User: What surface of the target does the binder cover?

Advisor: It covers a patch of helices, loops and strands on a DUF2288 domain-containing protein from an unclassified cyanobacterium, where hydrophobic side chains lie among polar and charged ones. All structures and binding outcomes here are computational predictions, with no assay behind them.

User: The binder is a nanobody, and both chains are numbered sequentially, without an antibody scheme.

Target: MSDLKTQLQEQIAEIDWKDLIPHAQRDVIIVVHDNLDLIEVANAIALNDTKTIENLISEQLIQKPNTEQLSQWNSQPTTQFQTVIVQPFVLIKNCQ

Starting nanobody: EVQLVESGGGLVQAGGSLRLSCVASGINSILKYVAWYRQPPGNERDWVATIDLLSTSYADSVKGRFTVSRDNAKNTLYLQMNSLEPEDTATYYCWDAEYDIWGQGTLVTVSS

Predicted complex (target, then binder):
Amino acid sequence: MSDLKTQLQEQIAEIDWKDLIPHAQRDVIIVVHDNLDLIEVANAIALNDTKTIENLISEQLIQKPNTEQLSQWNSQPTTQFQTVIVQPFVLIKNCQ
Amino acid sequence: EVQLVESGGGLVQAGGSLRLSCVASGINSILKYVAWYRQPPGNERDWVATIDLLSTSYADSVKGRFTVSRDNAKNTLYLQMNSLEPEDTATYYCWDAEYDIWGQGTLVTVSS
Repeated sequence: MSDLKTQLQEQIAEIDWKDLIPHAQRDVIIVVHDNLDLIEVANAIALNDTKTIENLISEQLIQKPNTEQLSQWNSQPTTQFQTVIVQPFVLIKNCQ
Repeated sequence: EVQLVESGGGLVQAGGSLRLSCVASGINSILKYVAWYRQPPGNERDWVATIDLLSTSYADSVKGRFTVSRDNAKNTLYLQMNSLEPEDTATYYCWDAEYDIWGQGTLVTVSS
């Protein structure tokens, strides 16, 4: 039996910005800080771990895209992100 | 099953205030992405305000007068409406994006 983290890991995909634009237009993109494990963040949101979520927000480790990021990514629409969905959000992290 | 129930609507004089509530049931978690909409009589449903994990946002027509907030312990969303105008008359609905569900609505009537 797979646990939730395993299910989230299987969902991870590398997605071009051009294919993420509809999600950005719906204001559901969450940018995850490069130093964090995308699956750990996704798991915390999926399980409604309120304390962890509040800490991530207060430390600015998860954020909505800012205008500079959106401008840059729109100008380079093949920029790729690690992506996982935790309805209704789409979590993205820079590929490294 | 998740259900949303709005309450707090009523008749109020222009310049007055009301607080609407949206109570979620059937959820074992906080509301992650929820919004208030309103439908004036004979018109389309218009967006009013959104609150999600990271941000709040408001329609221009209500900025500075309306405030959205959340009480996680009660799984309840609030819409504080101040300085009400006759143009605010509408049925107000809450919507949850995670489950794509709407409440039944609560009527607000603002008299001049």

What does p.Ser29Thr/p.Ile30Ala/p.Ala97Pro do?

Advisor: The modelled interface deteriorates. In CDR1, Thr29 loses serine's hydrogen bond to target Asn48, although Ala30 now rests against that residue. In CDR3, Pro97 meets target Pro88 as alanine does. Binder Lys32 also loses its bond to the backbone of target Ile45. The missing bonds may explain the decline, and the start remains the running best.

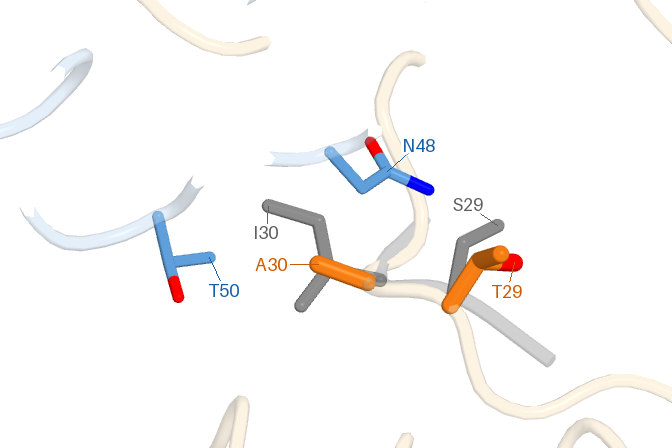
Mutations p.Ile30Ala and p.Ser29Thr near target Asn48 and Thr50, with old side chains gray, new ones orange and target residues blue. These views use one predicted model apiece and draw its polar contacts as dashes; the text goes by what most predictions agree on, which may be fewer bonds.

User: What about p.Ser29His/p.Leu53Met/p.Glu98Met?

Advisor: This is expected to reduce affinity sharply, and no reliable pose emerges. In the starting design, Ser29 bonds to target Asn48, CDR2's Leu53 lies against target Ile45 and Phe89, and Glu98 grazes target Gln87 and Pro88. No single mutation can be blamed.

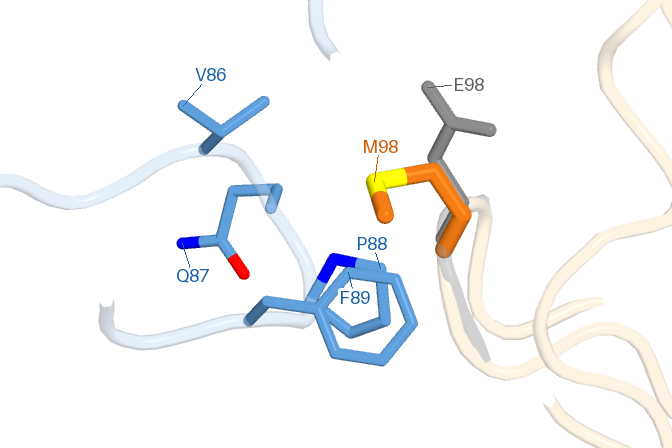
Mutation p.Glu98Met, overlaid on the earlier pose, beside target Val86, Gln87, Pro88 and Phe89.

User: And p.Ile30Gly/p.Val34Ala/p.Leu54Phe?

Advisor: The modelled interface improves, making this the running best. Phe54 occupies leucine's site among target Ile30, Ile57, Ile62, Gln63 and Lys64, and its ring may fill that largely hydrophobic space better. Binder Gly30 and Ala34 make no lasting contact. Binder Glu98 settles against target Gln87, while binder Lys32 loses its hydrogen bonds and Ser29 its packing. The credit belongs to the mutations jointly.

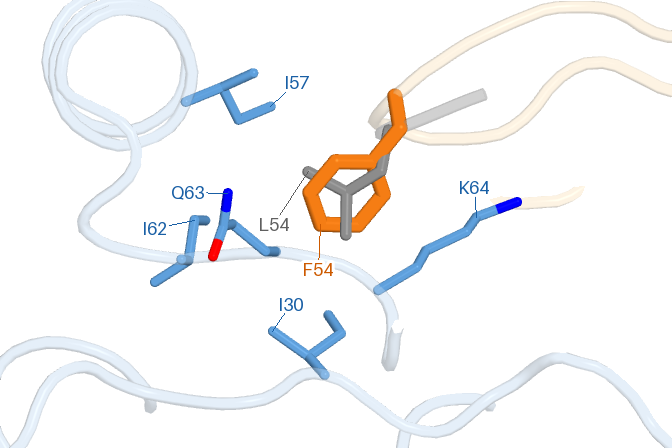
Mutation p.Leu54Phe among target Ile30, Ile57, Ile62, Gln63 and Lys64.

User: From there, how does p.Phe54Thr fare?

Advisor: The modelled interaction gets much weaker, with no dependable placement of the binder. Small, polar threonine probably cannot cover the target isoleucines that phenylalanine reaches.

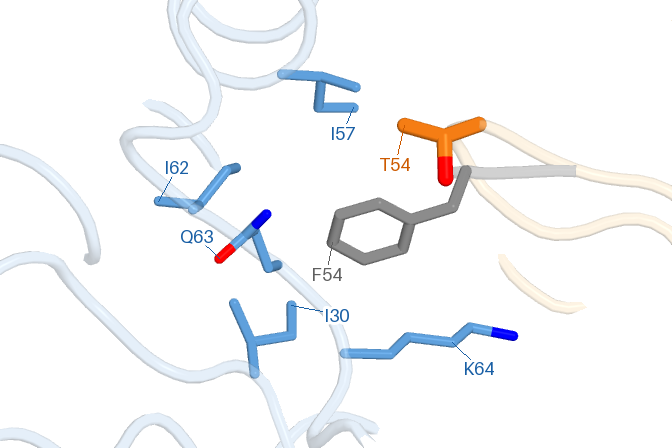
Mutation p.Phe54Thr, overlaid on the earlier pose, with target Ile30, Ile57, Ile62, Gln63 and Lys64.

User: What happens with p.Ala97Tyr?

Advisor: The modelled interface deteriorates badly. Tyrosine keeps alanine's contact with target Pro88, reaches target Val28 and hydrogen-bonds to target Arg26. Those gains don't explain the result, though the bulky ring may be hard to accommodate.

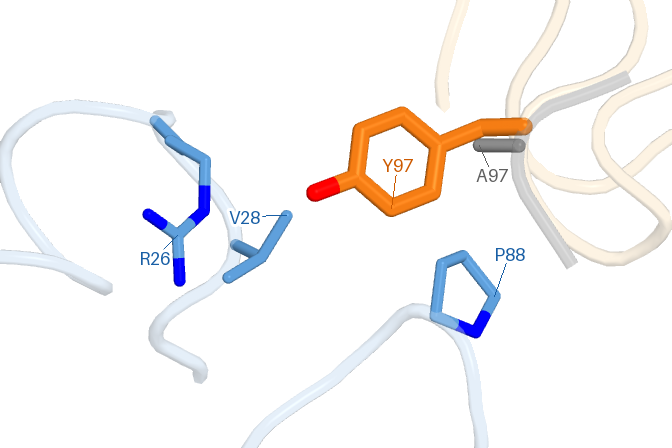
Mutation p.Ala97Tyr with target Arg26, Val28 and Pro88.

User: And p.Tyr33Trp?

Advisor: It is expected to reduce affinity greatly. Binder Tyr33, in CDR1, bonds to the backbone of target Arg26 and lies against Val28, Pro88 and Phe89. Tryptophan loses the bond and the Phe89 contact, suggesting that its wider ring fits poorly.

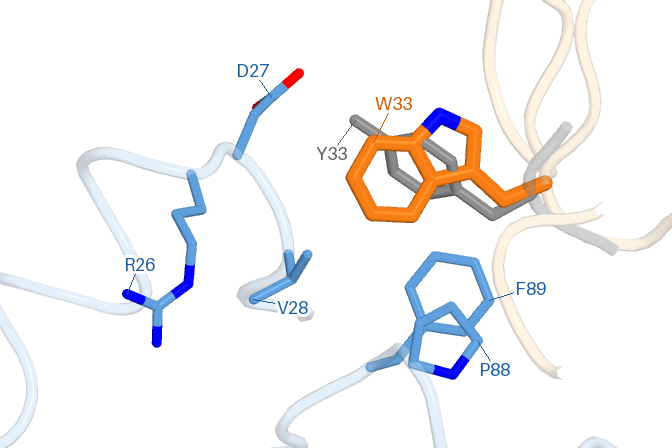
Mutation p.Tyr33Trp with target Arg26, Asp27, Val28, Pro88 and Phe89.

User: What does p.Tyr33Val/p.Leu53Phe/p.Ala97Pro give?

Advisor: The modelled interaction gets weaker. Val33 no longer reaches target Arg26 or Val28. Phe53 keeps target Phe89 but trades Ile45 for Asn48 and Ile53, and Pro97 stays against target Pro88. Binder Leu31 and Lys32 gain hydrogen bonds to target Asn48 and Ala46 respectively, apparently too little to compensate.

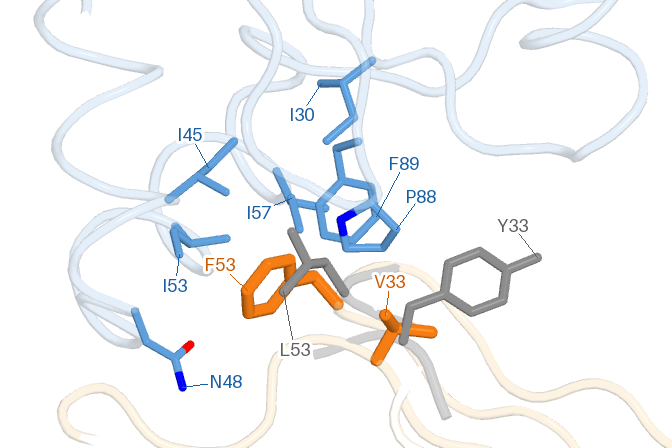
Mutations p.Leu53Phe and p.Tyr33Val with target Ile30, Ile45, Asn48, Ile53, Ile57, Pro88 and Phe89.

User: How about p.Tyr33Arg?

Advisor: This mutation is expected to enhance affinity, and it joins the running best. Arginine preserves tyrosine's bond to the target's Arg26 backbone and its contacts with Val28, Pro88 and Phe89. It adds a salt bridge to target Asp27, which seems to outweigh repulsion from nearby target Lys64.

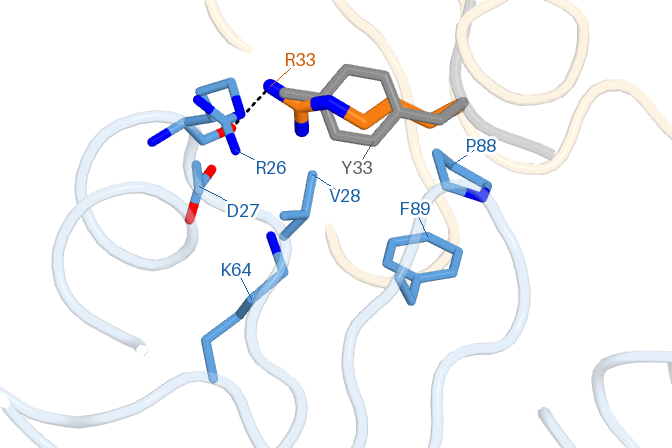
Mutation p.Tyr33Arg with target Arg26, Asp27, Val28, Lys64, Pro88 and Phe89.

User: With that in place, what does p.Ala97Met do?

Advisor: The modelled interface deteriorates severely, leaving the pose uncertain. Alanine's methyl group sits against target Pro88, where a long side chain may lack room.

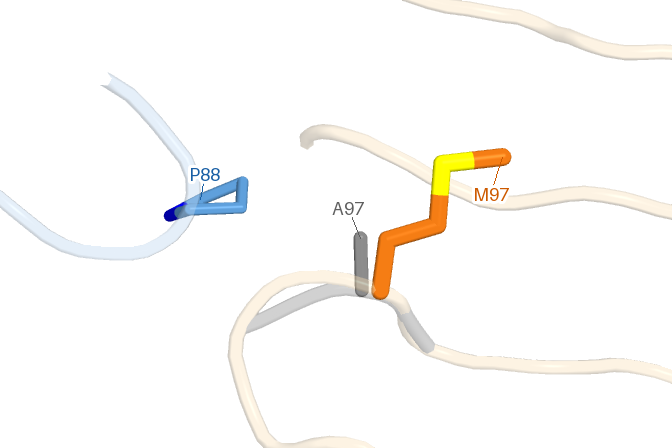
Mutation p.Ala97Met, overlaid on the earlier pose, beside target Pro88.

User: And p.Gly30Phe/p.Phe54Glu/p.Glu98Met?

Advisor: The modelled interaction gets far weaker, and the binder finds no convincing position. Beforehand, Gly30 skims target Asn48 and Glu98 touches target Gln87 and Pro88. Swapping Phe54 for a charge among the target's isoleucines is a plausible cause, but it isn't isolated here.

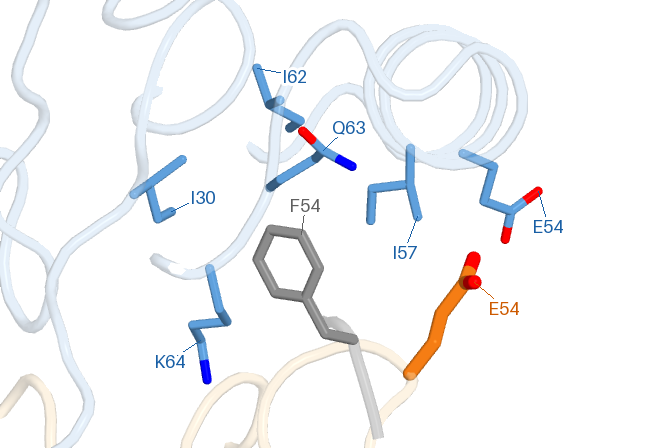
Mutation p.Phe54Glu, overlaid on the earlier pose, with the target's Ile30, Glu54, Ile57, Ile62, Gln63 and Lys64.

User: What about p.Ala97Leu?

Advisor: Leucine is expected to reduce affinity steeply, and no trustworthy pose forms. Together with tyrosine and methionine, it suggests that bulk is unwelcome where alanine meets target Pro88.

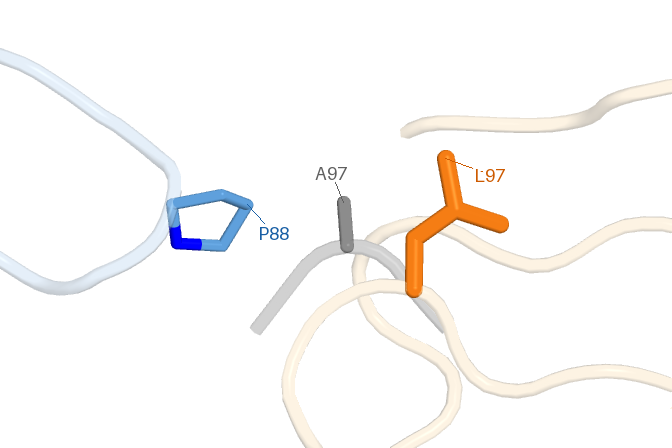
Mutation p.Ala97Leu beside target Pro88.

User: How does p.Lys32Leu/p.Phe54Leu/p.Ala97Gly fare?

Advisor: The modelled interface deteriorates markedly. Leu32 exchanges lysine's contacts with target Ile45 and Asn48 for Phe89, Leu54 keeps phenylalanine's partners, and Gly97 hardly reaches target Pro88. Binder Ser55 gains a hydrogen bond to target Lys64, but thinner packing overall may cost more.

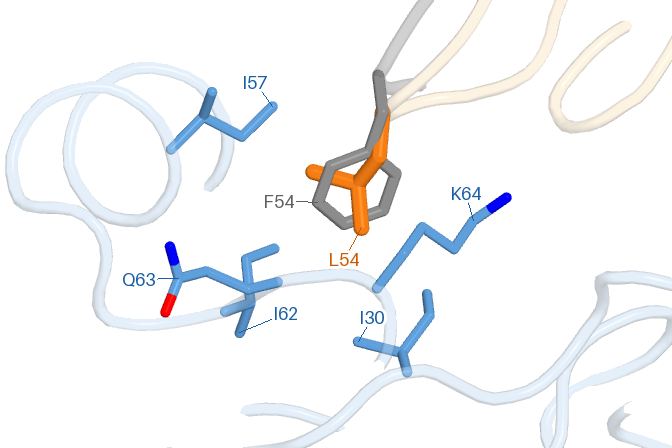
Mutation p.Phe54Leu among target Ile30, Ile57, Ile62, Gln63 and Lys64.

User: And p.Ser55Glu?

Advisor: The modelled interaction gets stronger, so the running best takes on Glu55. Serine at this CDR2 position has no stable partner in the preceding design, whereas glutamate lies along target Lys64 and forms a salt bridge with it. That presumably outweighs the like charge of nearby target Asp27.

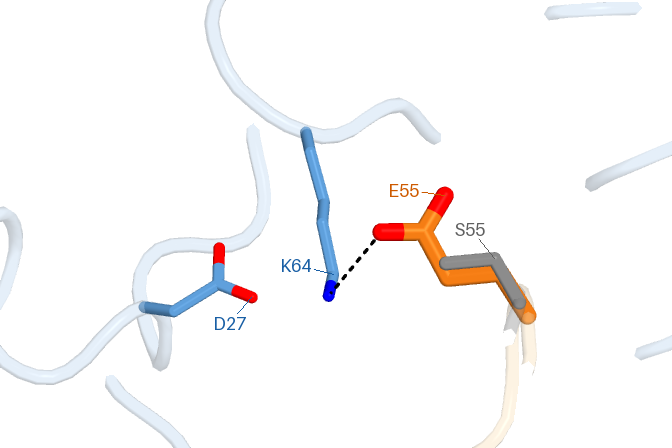
Mutation p.Ser55Glu with target Asp27 and Lys64.

User: What comes of p.Ser29His/p.Arg33Ile/p.Asp52Gln?

Advisor: A large deterioration of the modelled interface, with no credible pose. Ser29's backbone bonds to target Asn48 in the running best, while Arg33 pairs with target Asp27 and Asp52 with target Lys64. Removing those binder charges probably hurts, though the mutations can't be separated.

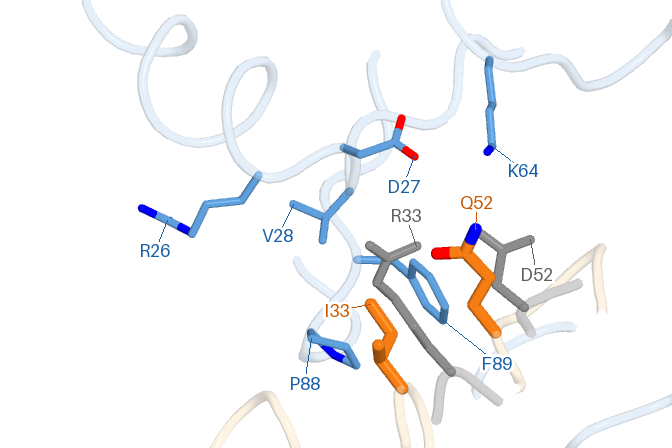
Mutations p.Arg33Ile and p.Asp52Gln with target Arg26, Asp27, Val28, Lys64, Pro88 and Phe89.

User: What about p.Phe54Tyr?

Advisor: It is expected to reduce affinity drastically, and the binder's placement becomes unreliable. Tyrosine adds only a hydroxyl, which may be too polar or too crowded in phenylalanine's isoleucine-lined site.

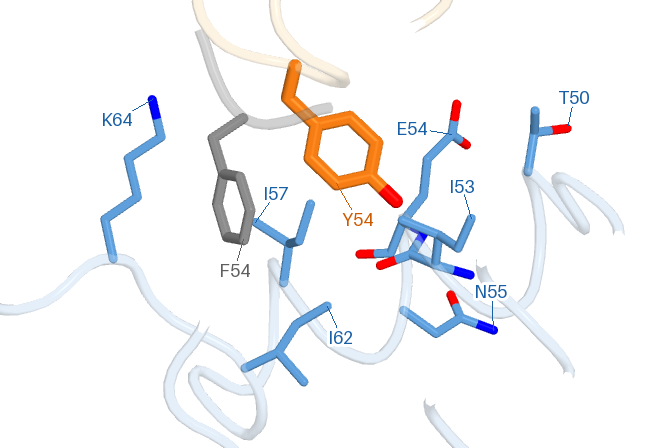
Mutation p.Phe54Tyr, overlaid on the earlier pose, with the target's Thr50, Ile53, Glu54, Asn55, Ile57, Ile62 and Lys64.

User: And p.Leu53Tyr/p.Glu55Gln/p.Ala97Ser?

Advisor: The modelled interaction is about unchanged, so the running best stands. Tyr53 keeps leucine's contacts and adds a hydrogen bond to target Asn48, Gln55 loses the salt bridge to target Lys64, and Ser97 still meets target Pro88. Binder Lys32 trades packing for bonds to the target backbone. Gains and losses may cancel.

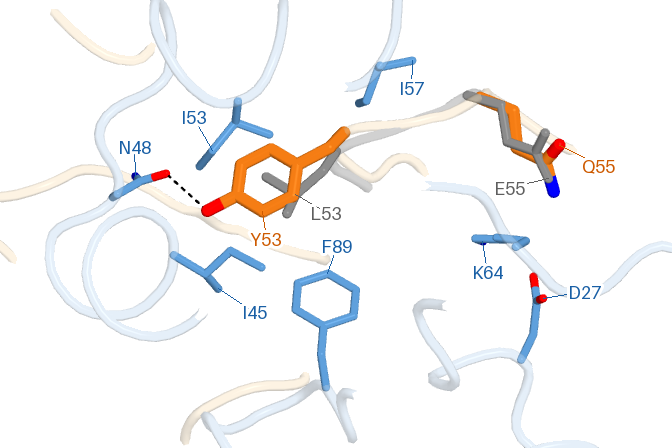
Mutations p.Leu53Tyr and p.Glu55Gln with target Asp27, Ile45, Asn48, Ile53, Ile57, Lys64 and Phe89.

User: What does p.Asp52Ser do?

Advisor: The modelled interaction gets much weaker, and no pose is well supported. Binder Asp52, in CDR2, forms a salt bridge with target Lys64 despite sitting near target Asp27. Serine cannot make that bridge, which appears to matter more than relieving the repulsion.

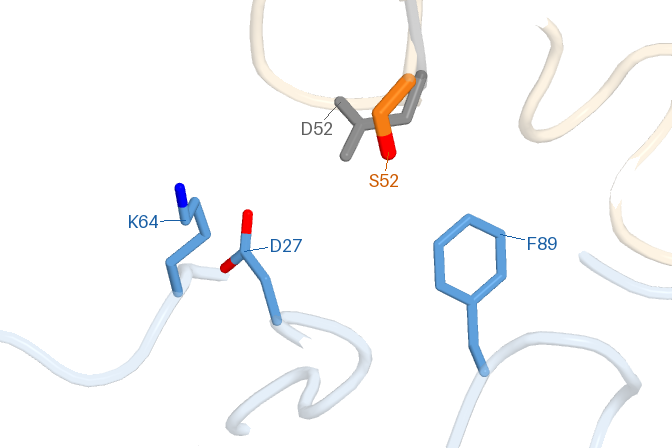
Mutation p.Asp52Ser with target Asp27, Lys64 and Phe89.

User: Which design is best overall?

Advisor: The one carrying p.Ile30Gly/p.Tyr33Arg/p.Val34Ala/p.Leu54Phe/p.Ser55Glu. Its modelled interface is greatly improved over the start and is predicted with confidence.

Its sequence: EVQLVESGGGLVQAGGSLRLSCVASGINSGLKRAAWYRQPPGNERDWVATIDLFETSYADSVKGRFTVSRDNAKNTLYLQMNSLEPEDTATYYCWDAEYDIWGQGTLVTVSS

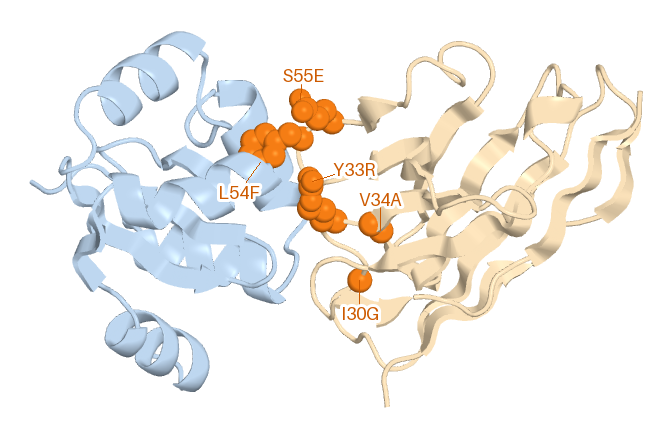
The whole final complex, with the target pale blue, the binder pale orange and side chains that differ from the start as orange spheres.

User: So what does this target want from a binder?

Advisor: The predictions favor a hydrophobic anchor beside matched charges. Binder position 54 suits phenylalanine against target Ile30, Ile57 and Ile62, with Leu53 covering target Ile45, Ile53 and Phe89. Position 33 suits arginine, which reaches the target's Arg26 backbone and Asp27 while lying across Val28, Pro88 and Phe89. Acidic binder residues, Asp52 and Glu55, pair with target Lys64. Binder Ser29 and Lys32 hold the edge around target Asn48, and a small side chain such as Ala97 suits target Pro88.

The predictions disfavor polar replacements at binder position 54, even tyrosine, as well as tryptophan at 33, bulk at 97 and removal of the charge at 52.